Changes to a nanobody directed at an Mth938-like domain

The target is an Mth938-like domain-containing protein from Planctomycetota, or possibly one domain of it: MHIDSYQFGKIVIDGQSYTSDLIVLGDSVQADWWRKQGHSLTVEDLQTILKVKPSILVVGCGASGQMEVPDQTRQILKQHNIQIETFDSYKAVQKFNEFSEAGVNVAAAIHLTC

The starting binder is a nanobody of 118 residues: EVQLVESGGGLVQPGGSLTLSCAASGFTFSTYSMAWYRQAPGKKRELVAGINDRGRAAYMDSVKGRFTISRDNAKNSVYLQMNSLRAEDTAVYYCAAGPSGRLFPIYWGQGTLVTVSS

Predicted structure:
Amino acid sequence: MHIDSYQFGKIVIDGQSYTSDLIVLGDSVQADWWRKQGHSLTVEDLQTILKVKPSILVVGCGASGQMEVPDQTRQILKQHNIQIETFDSYKAVQKFNEFSEAGVNVAAAIHLTC
Amino acid sequence: EVQLVESGGGLVQPGGSLTLSCAASGFTFSTYSMAWYRQAPGKKRELVAGINDRGRAAYMDSVKGRFTISRDNAKNSVYLQMNSLRAEDTAVYYCAAGPSGRLFPIYWGQGTLVTVSS
């Protein structure tokens, strides 16, 4: 799985365009990913991640990095042996591709806008 | 029959350097992705860095710029050069492997201890 490009409000993954927030897995995309609280990432929003159990979750916190990842969410992921790194969404795309190409079991949760 | 054997661990002062090695056998090394993980006392095991069969590497932010993963397919070996070591780098370091087309790891070494202390 490779992210071809990202700009505010649009991401292209394996040649397919998306305009809503999403989760990228090693072999698939969960499109139209929705969070219960728009600028806060809670563990309820990450049930696919808890099921798949990647080694690392890369979070794109929006084009300017404004989405919050609460300490409780980080602790629950750690309890499930899932490391988390958070970035603005431009850097998150870069980090996902780096881990994926290196053969690391990585997923990304990407907020496309502000 | 698959073996991953880490070596090079030891005691080092903060700011120092250390090179870890992992010798692999029992699989076709050149087609596998390799990684280093670490486990600090009382903590869960965590990824440090990975490298695919073509030599492309990725690093956790906590070590990027200080650590370098590399591989030598002729020697069936993967290395971790650790520079600017800090107390928080103290851990048992594990070599891990999986086929490049598969989410990894599926094989683990037994670990080598790195202690960073004055």

The site centres on a target helix bearing Lys91, Lys95, Glu98, Phe99, Glu101 and Ala102. Beside it lie the loop from Gly103 to Asn105, strands carrying Ile56, Gln83 and Glu85, and a loop containing Asp27. The nanobody meets the helix with CDR2, its second antigen-binding loop, while its framework spans helix and strands and its CDR3 reaches the target's Asn105. Numbering runs sequentially along each chain and follows no antibody scheme. Every structure and every verdict on binding here is computed, not measured.

The first mutant, G98D in CDR3, ranks about level with the starting design. The glycine has no stable contact, whereas the aspartate grazes the target's Gly103, Val104 and Asn105, and the binder's Ser33 settles against that same Gly103. These light contacts seem to add little, and the change is set aside.

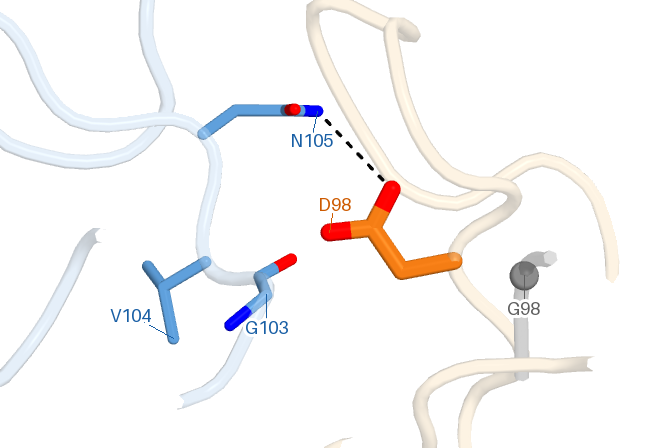
G98D beside the target's Gly103, Val104 and Asn105, with the old residue in gray, the new in orange and the target in blue. The close-ups each come from a single predicted structure, whose polar contacts are dashed; the text goes by what most predictions agree on, which may be fewer bonds.

N52S, in CDR2, is predicted to strengthen binding. The asparagine hydrogen-bonds to the backbone of the target's Glu101, rests against its Ala102 and pairs with that alanine backbone to backbone. Serine gives up the bond to Glu101 but keeps the rest, so a smaller side chain may suit this close approach of the two main chains. This mutant becomes the best design so far.

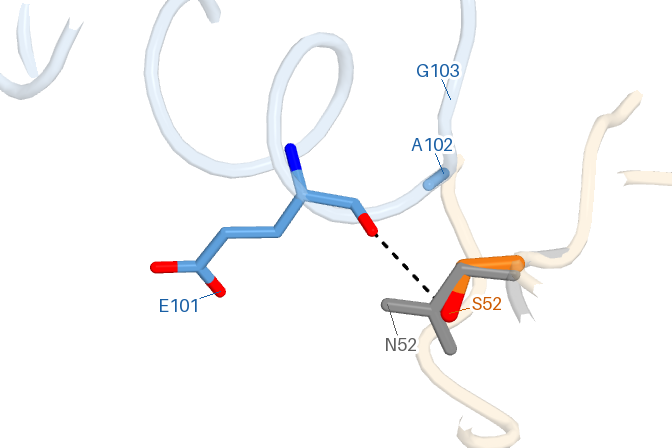
N52S with the target's Glu101, Ala102 and Gly103.

With G50M, also in CDR2, the design ranks far lower. The glycine lies just within reach of the target's Ala102 and Val104, and with methionine the complex can no longer be modelled reliably. There is probably no room for a long side chain where the target's helix ends. Glycine stays.

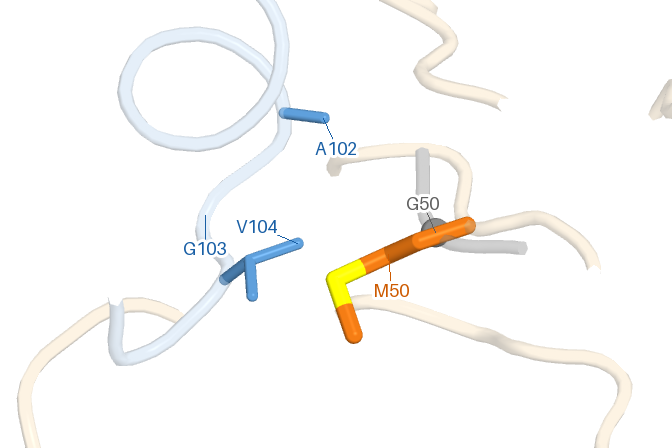
G50M with the target's Ala102, Gly103 and Val104.

G98D, now made alongside the binder's Ser52, ranks lower and is dropped. Aspartate again turns a position without lasting contacts into one that brushes the target's Gly103 and Asn105. Its charge finds no partner there, but such faint contacts do not clearly explain the decline.

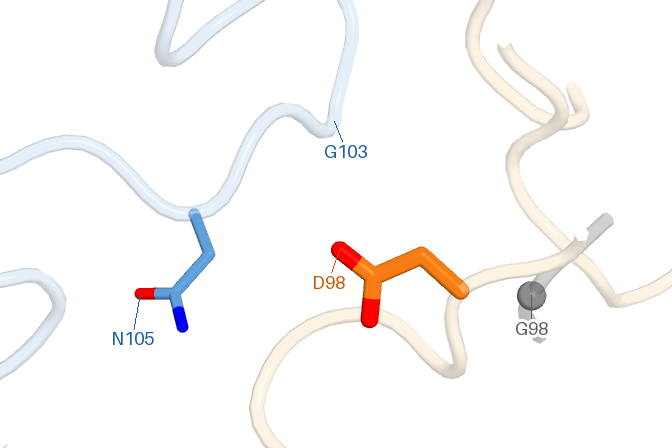
G98D near the target's Gly103 and Asn105.

The CDR3 mutant G98D+S100G+F104G ranks higher, and all its changes are carried forward. The new aspartate skims the target's Gly103 and Asn105, position 100 has no steady contact before or after, and position 104 only grazes Asn105 as either phenylalanine or glycine. Since G98D alone ranks lower in the same background, the gain appears to need at least one of the new glycines. Glycine permits backbone angles that other residues resist, and may let the loop settle differently.

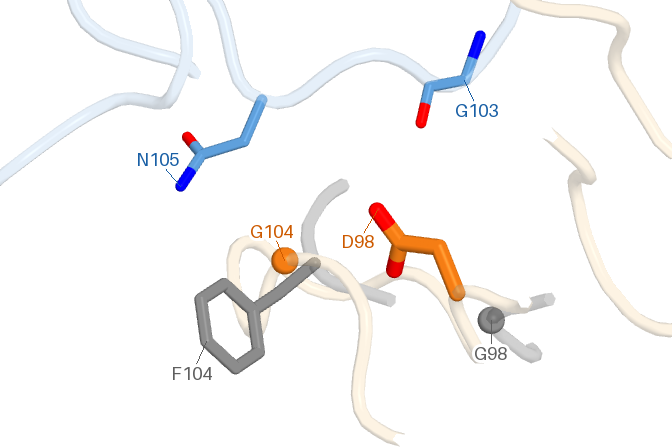
F104G and G98D with the target's Gly103 and Asn105.

G100D leaves predicted binding essentially unchanged. Neither residue engages the target, although the binder's neighbouring Gly101 gains a main-chain hydrogen bond with the target's Asn105. Glycine is retained, but it does not seem essential at this CDR3 position.

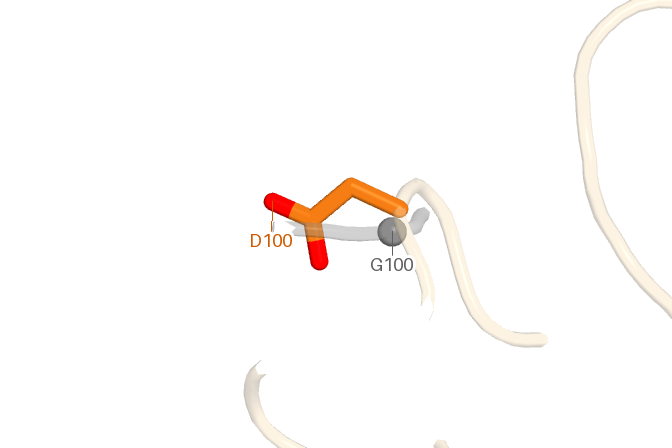
G100D, with no target residue near enough to be drawn.

S52A+A57L+G104S is predicted to weaken binding greatly and is discarded. Beforehand, the binder's Ser52 sits against the target's Ala102, its Ala57 brushes the same residue, and its Gly104 grazes the target's Asn105. The mutant has no dependable docked arrangement, so the loss of the serine hydroxyl cannot be separated from the added bulk at the other positions.

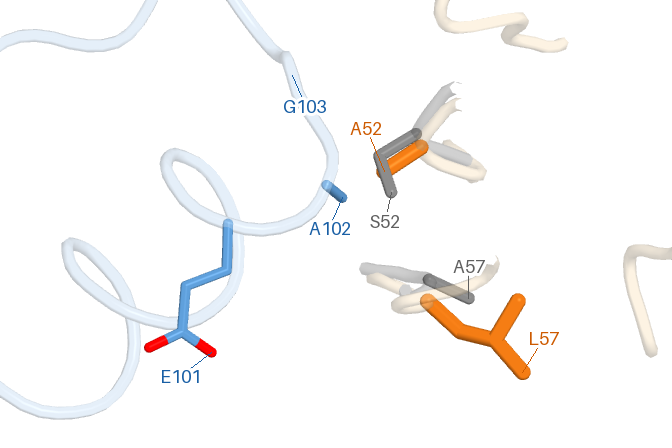
S52A and A57L with the target's Glu101, Ala102 and Gly103.

On its own, G104Y ranks far lower. The glycine's slight contact with the target's Asn105 disappears, and the tyrosine finds no lasting replacement. So small a lost contact hardly accounts for the drop, which suggests that a large ring here disturbs the shape of CDR3. The binder keeps Gly104.

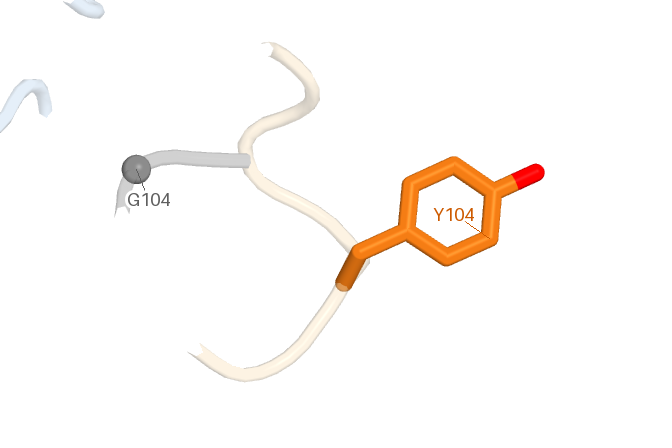
G104Y, with the old binder laid onto the new pose and no target residue close enough to be drawn.

A large fall in rank follows D98G+G100E+G104F, which is not kept. Position 98 loses its light touch on the target's loop, the glutamate makes no steady contact, and the phenylalanine grazes the target's Asn105 as glycine does. The binder's Leu103 gains contact with the target's Val104, while its Ser33 leaves the target's Gly103. The result fits a preference for glycine over a ring at 104, though the other changes may contribute.

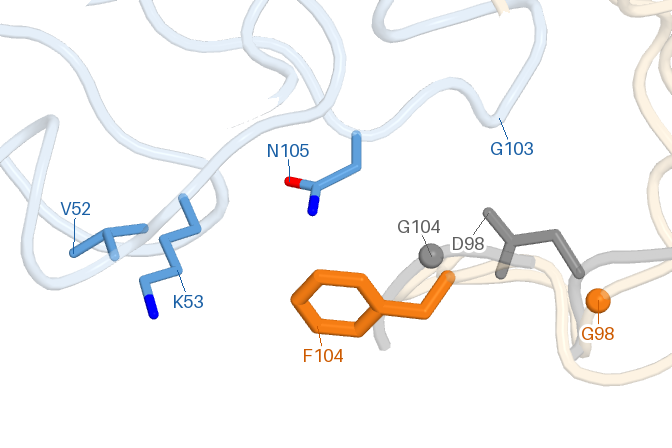
G104F and D98G with the target's Val52, Lys53, Gly103 and Asn105.

Y59W+R102S+P105A ranks far below the best design so far. Tryptophan preserves the tyrosine's hydrogen bond to the target's Lys95, as expected for a bond made by the backbone. In CDR3, however, the binder's Arg102 lies against the target's Asp27 and forms a salt bridge with it, and serine does neither. Alanine also loses the proline's faint contact with the target's Ser55. The missing charge pair is a plausible cause, but it is not tested alone.

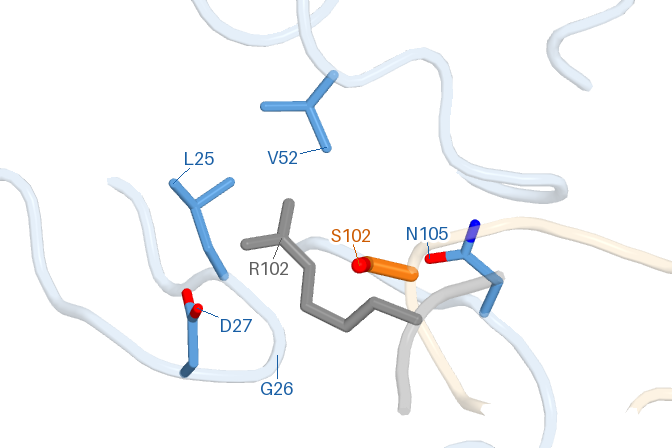
R102S with the target's Leu25, Gly26, Asp27, Val52 and Asn105.

For I51L+S52F+A58M, the prediction is much weaker binding, and the mutant is set aside. The original CDR2 residues all lie along the target's helix, with 51 and 52 at its Ala102 and 58 against its Glu98 and Phe99. No trustworthy complex emerges after the changes. Phenylalanine and methionine probably overfill spaces suited to serine and alanine, although no single change can be blamed.

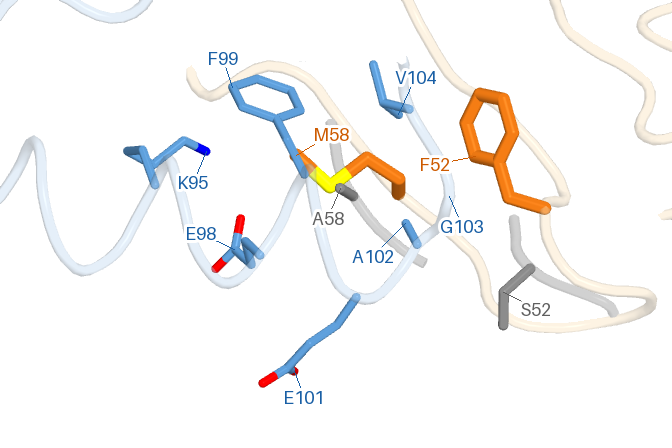
A58M and S52F with target residues including Glu98, Phe99, Glu101 and Ala102.

D53K, in CDR2, ranks higher and joins the best design so far. Neither aspartate nor lysine holds a contact with the target. Elsewhere, the binder's Met60 leaves the target's Gln83, and its Asp61 loses both a backbone hydrogen bond and a close like-charge approach to the target's Glu85. Relief of that repulsion, or longer-range attraction to the helix's glutamates, could help, but direct contacts do not explain the gain.

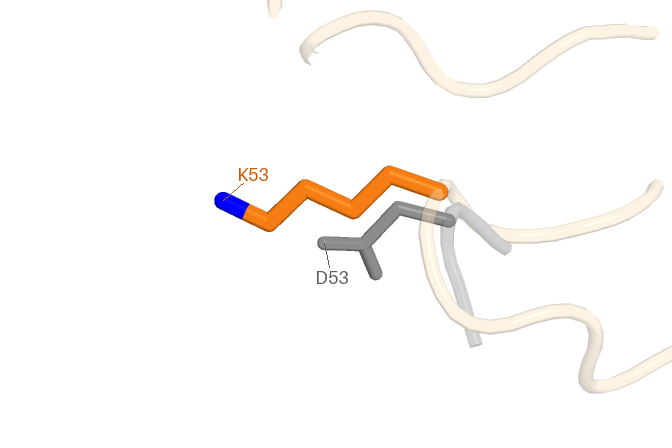
D53K, with no target residue within drawing range.

S33L+R56V+A58Y is predicted to weaken binding sharply and is not adopted. It alters the CDR1 serine resting on the target's Gly103, the CDR2 arginine paired with the target's Glu101, and the alanine against the target's Glu98 and Phe99. The mutant cannot be placed on the target with confidence. Crowding at 58 is again plausible, though a larger residue at 33 and the loss of charge at 56 may also matter.

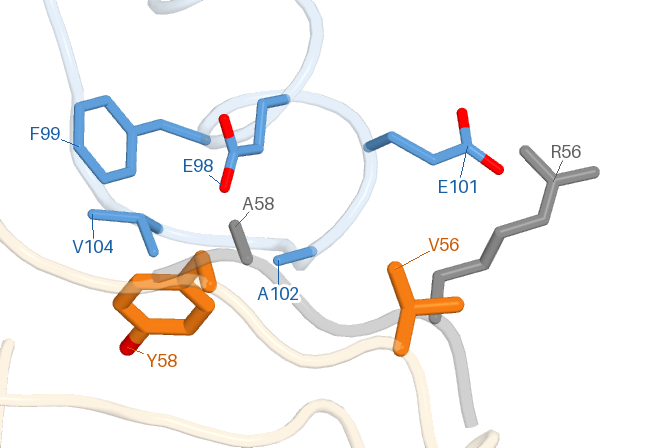
A58Y and R56V with the target's Glu98, Phe99, Glu101, Ala102 and Val104.

A57V makes no appreciable difference to the ranking, so alanine remains. Valine keeps the glancing contact with the target's Ala102 and adds another with its Glu98. This CDR2 position seems to have spare room, with little to gain from filling it.

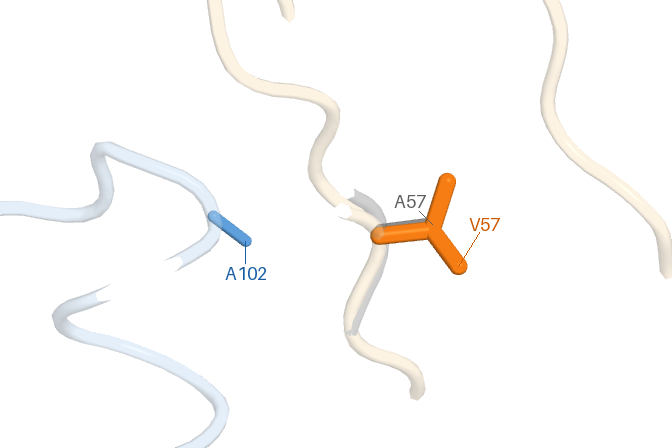
A57V beside the target's Ala102.

The mutant R56K+A57T+D98N ranks lower and is left behind. Lysine still lies against the target's Glu101 but lacks the arginine's salt bridge, and threonine brushes the target's Glu98 as well as Ala102. Asparagine replaces the aspartate's light contacts with a hydrogen bond to the backbone of the target's Gly103. The framework contacts lost with D53K also return, including the like-charge approach. New hydrogen bonds evidently do not guarantee a higher rank.

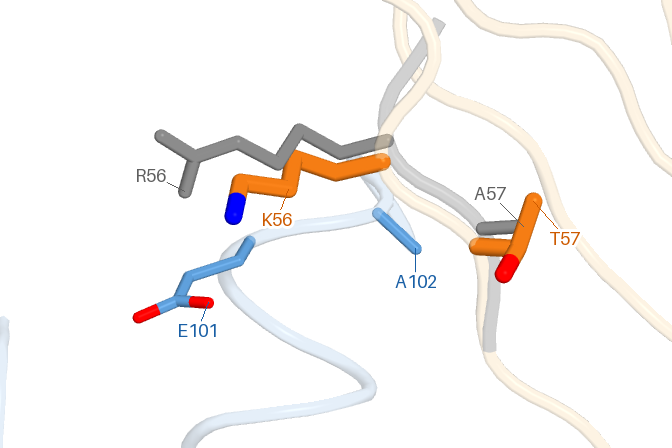
R56K and A57T with the target's Glu101 and Ala102.

R54K+R56K+A57T ranks on a par with the best design so far, which stands. Position 54 has no steady contact with either side chain, and positions 56 and 57 behave as in the preceding mutant. The comparison points to D98N as the source of that earlier decline, provided R54K is not compensating here.

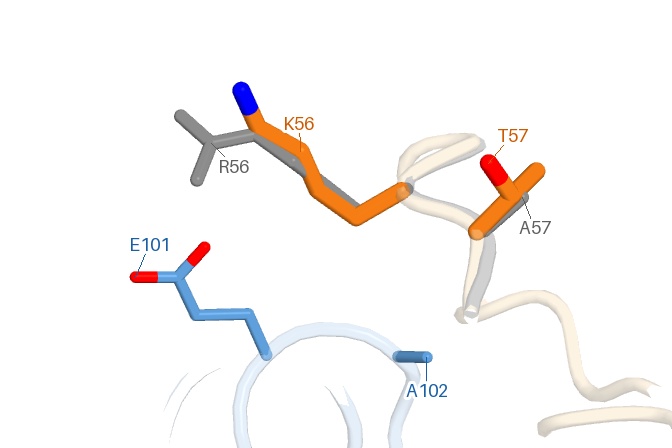
R56K and A57T beside the target's Glu101 and Ala102.

With D98H+R102H+G104L, predicted binding is far weaker, and the changes are dropped. Histidine at 98 only skims the target, and leucine at 104 loses the glycine's light contacts. Histidine at 102 stays near the target's Asp27 and Asn105, but lacks the arginine's salt bridge to the former and backbone hydrogen bond to the latter. Being shorter and mostly uncharged, it is probably a poor substitute, although bulk at 104 is an equally available explanation.

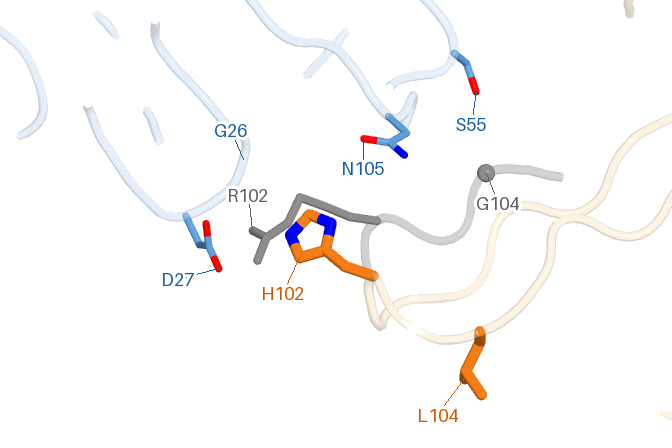
R102H and G104L with the target's Gly26, Asp27, Ser55 and Asn105.

S33T+A57L+R102K ranks about the same and is not carried forward. Threonine rests on the target's Gly103 as serine does, leucine grazes the target's Glu98 and Ala102, and the binder's Tyr59 gains a backbone hydrogen bond to that glutamate. Lysine fits less closely against the target's Asp27 but preserves the salt bridge and the backbone bond to the target's Asn105, suggesting that either positive side chain serves. The tolerance of leucine also makes A57L a less likely cause of the fall with S52A+A57L+G104S.

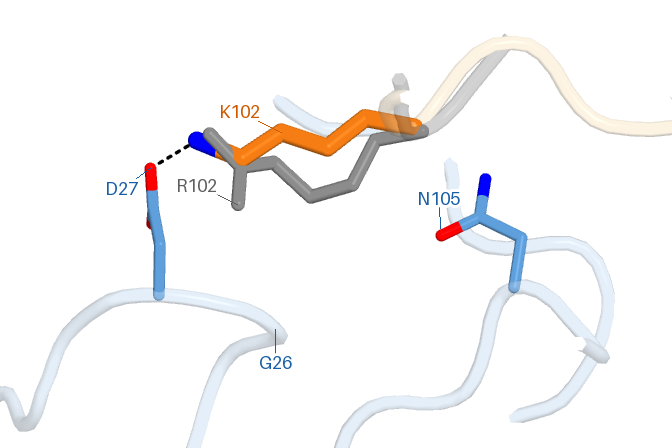
R102K with the target's Gly26, Asp27 and Asn105.

R56K alone leaves the rank much as it is, and arginine stays. Lysine maintains contact with the target's Glu101 without forming the salt bridge. That bridge therefore seems to contribute little, as is common for charge pairs that must compete with water.

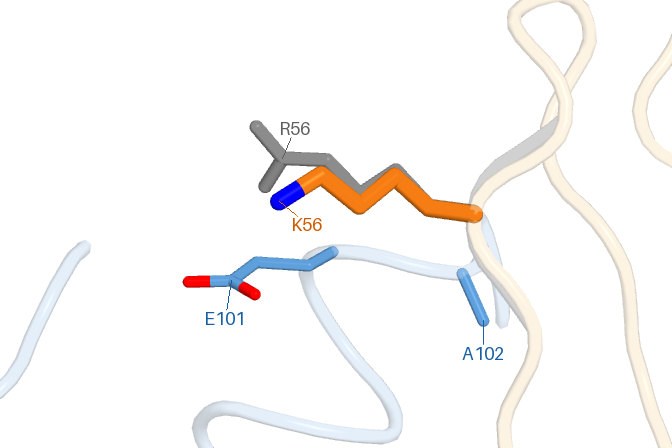
R56K with the target's Glu101 and Ala102.

The best design overall carries N52S+D53K+G98D+S100G+F104G, ranks far higher than the start and has a confidently predicted interface: EVQLVESGGGLVQPGGSLTLSCAASGFTFSTYSMAWYRQAPGKKRELVAGISKRGRAAYMDSVKGRFTISRDNAKNSVYLQMNSLRAEDTAVYYCAADPGGRLGPIYWGQGTLVTVSS

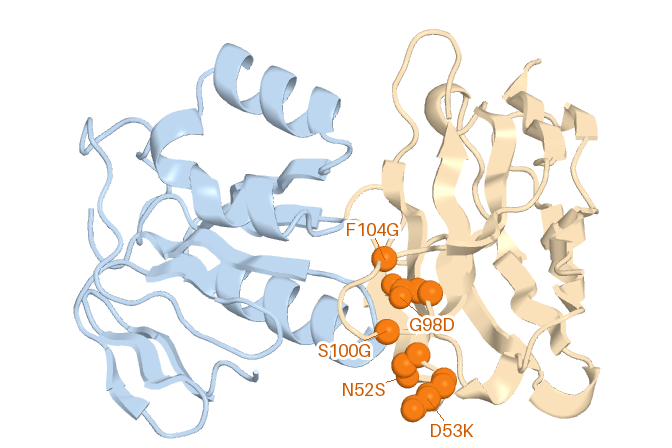
The whole final complex, with the target in pale blue, the binder in pale orange and the side chains that differ from the start as orange spheres.

The predictions favor a binder that covers the target's hydrophobic patch and matches the charges around it. In the framework, Leu47 lies on the target's Phe99 and Val104, and Met60 on the target's Ile56, Glu85 and Phe99. The binder's Asp61 pairs with the target's Lys91 and Lys95, and its Lys64 with the target's Glu98. These positions are never varied, so their importance is inferred from the modelled structure alone.

Along the target's helix and the following loop, the predictions favor small binder residues: glycine at 50, serine at 52, alanine at 58, and serine or threonine at 33. Every mutant with a bulky residue at one of these sites ranks far lower, though only position 50 is enlarged in isolation. Backbone hydrogen bonds from the binder's Ser52 and Tyr59 accompany this close fit. Lysine is preferred to aspartate at 53, position 56 accepts arginine or lysine, and position 57 tolerates several side chains.

In CDR3, the favored pattern is a long, positive side chain at 102 facing the target's Asp27, together with glycine at 104. Aspartate at 98 belongs to the favored combination but brings no gain alone. The changes to avoid, on these predictions, are bulk where CDR2 meets the helix most closely, a large residue at the binder's position 104, and probably the loss of positive charge at its position 102.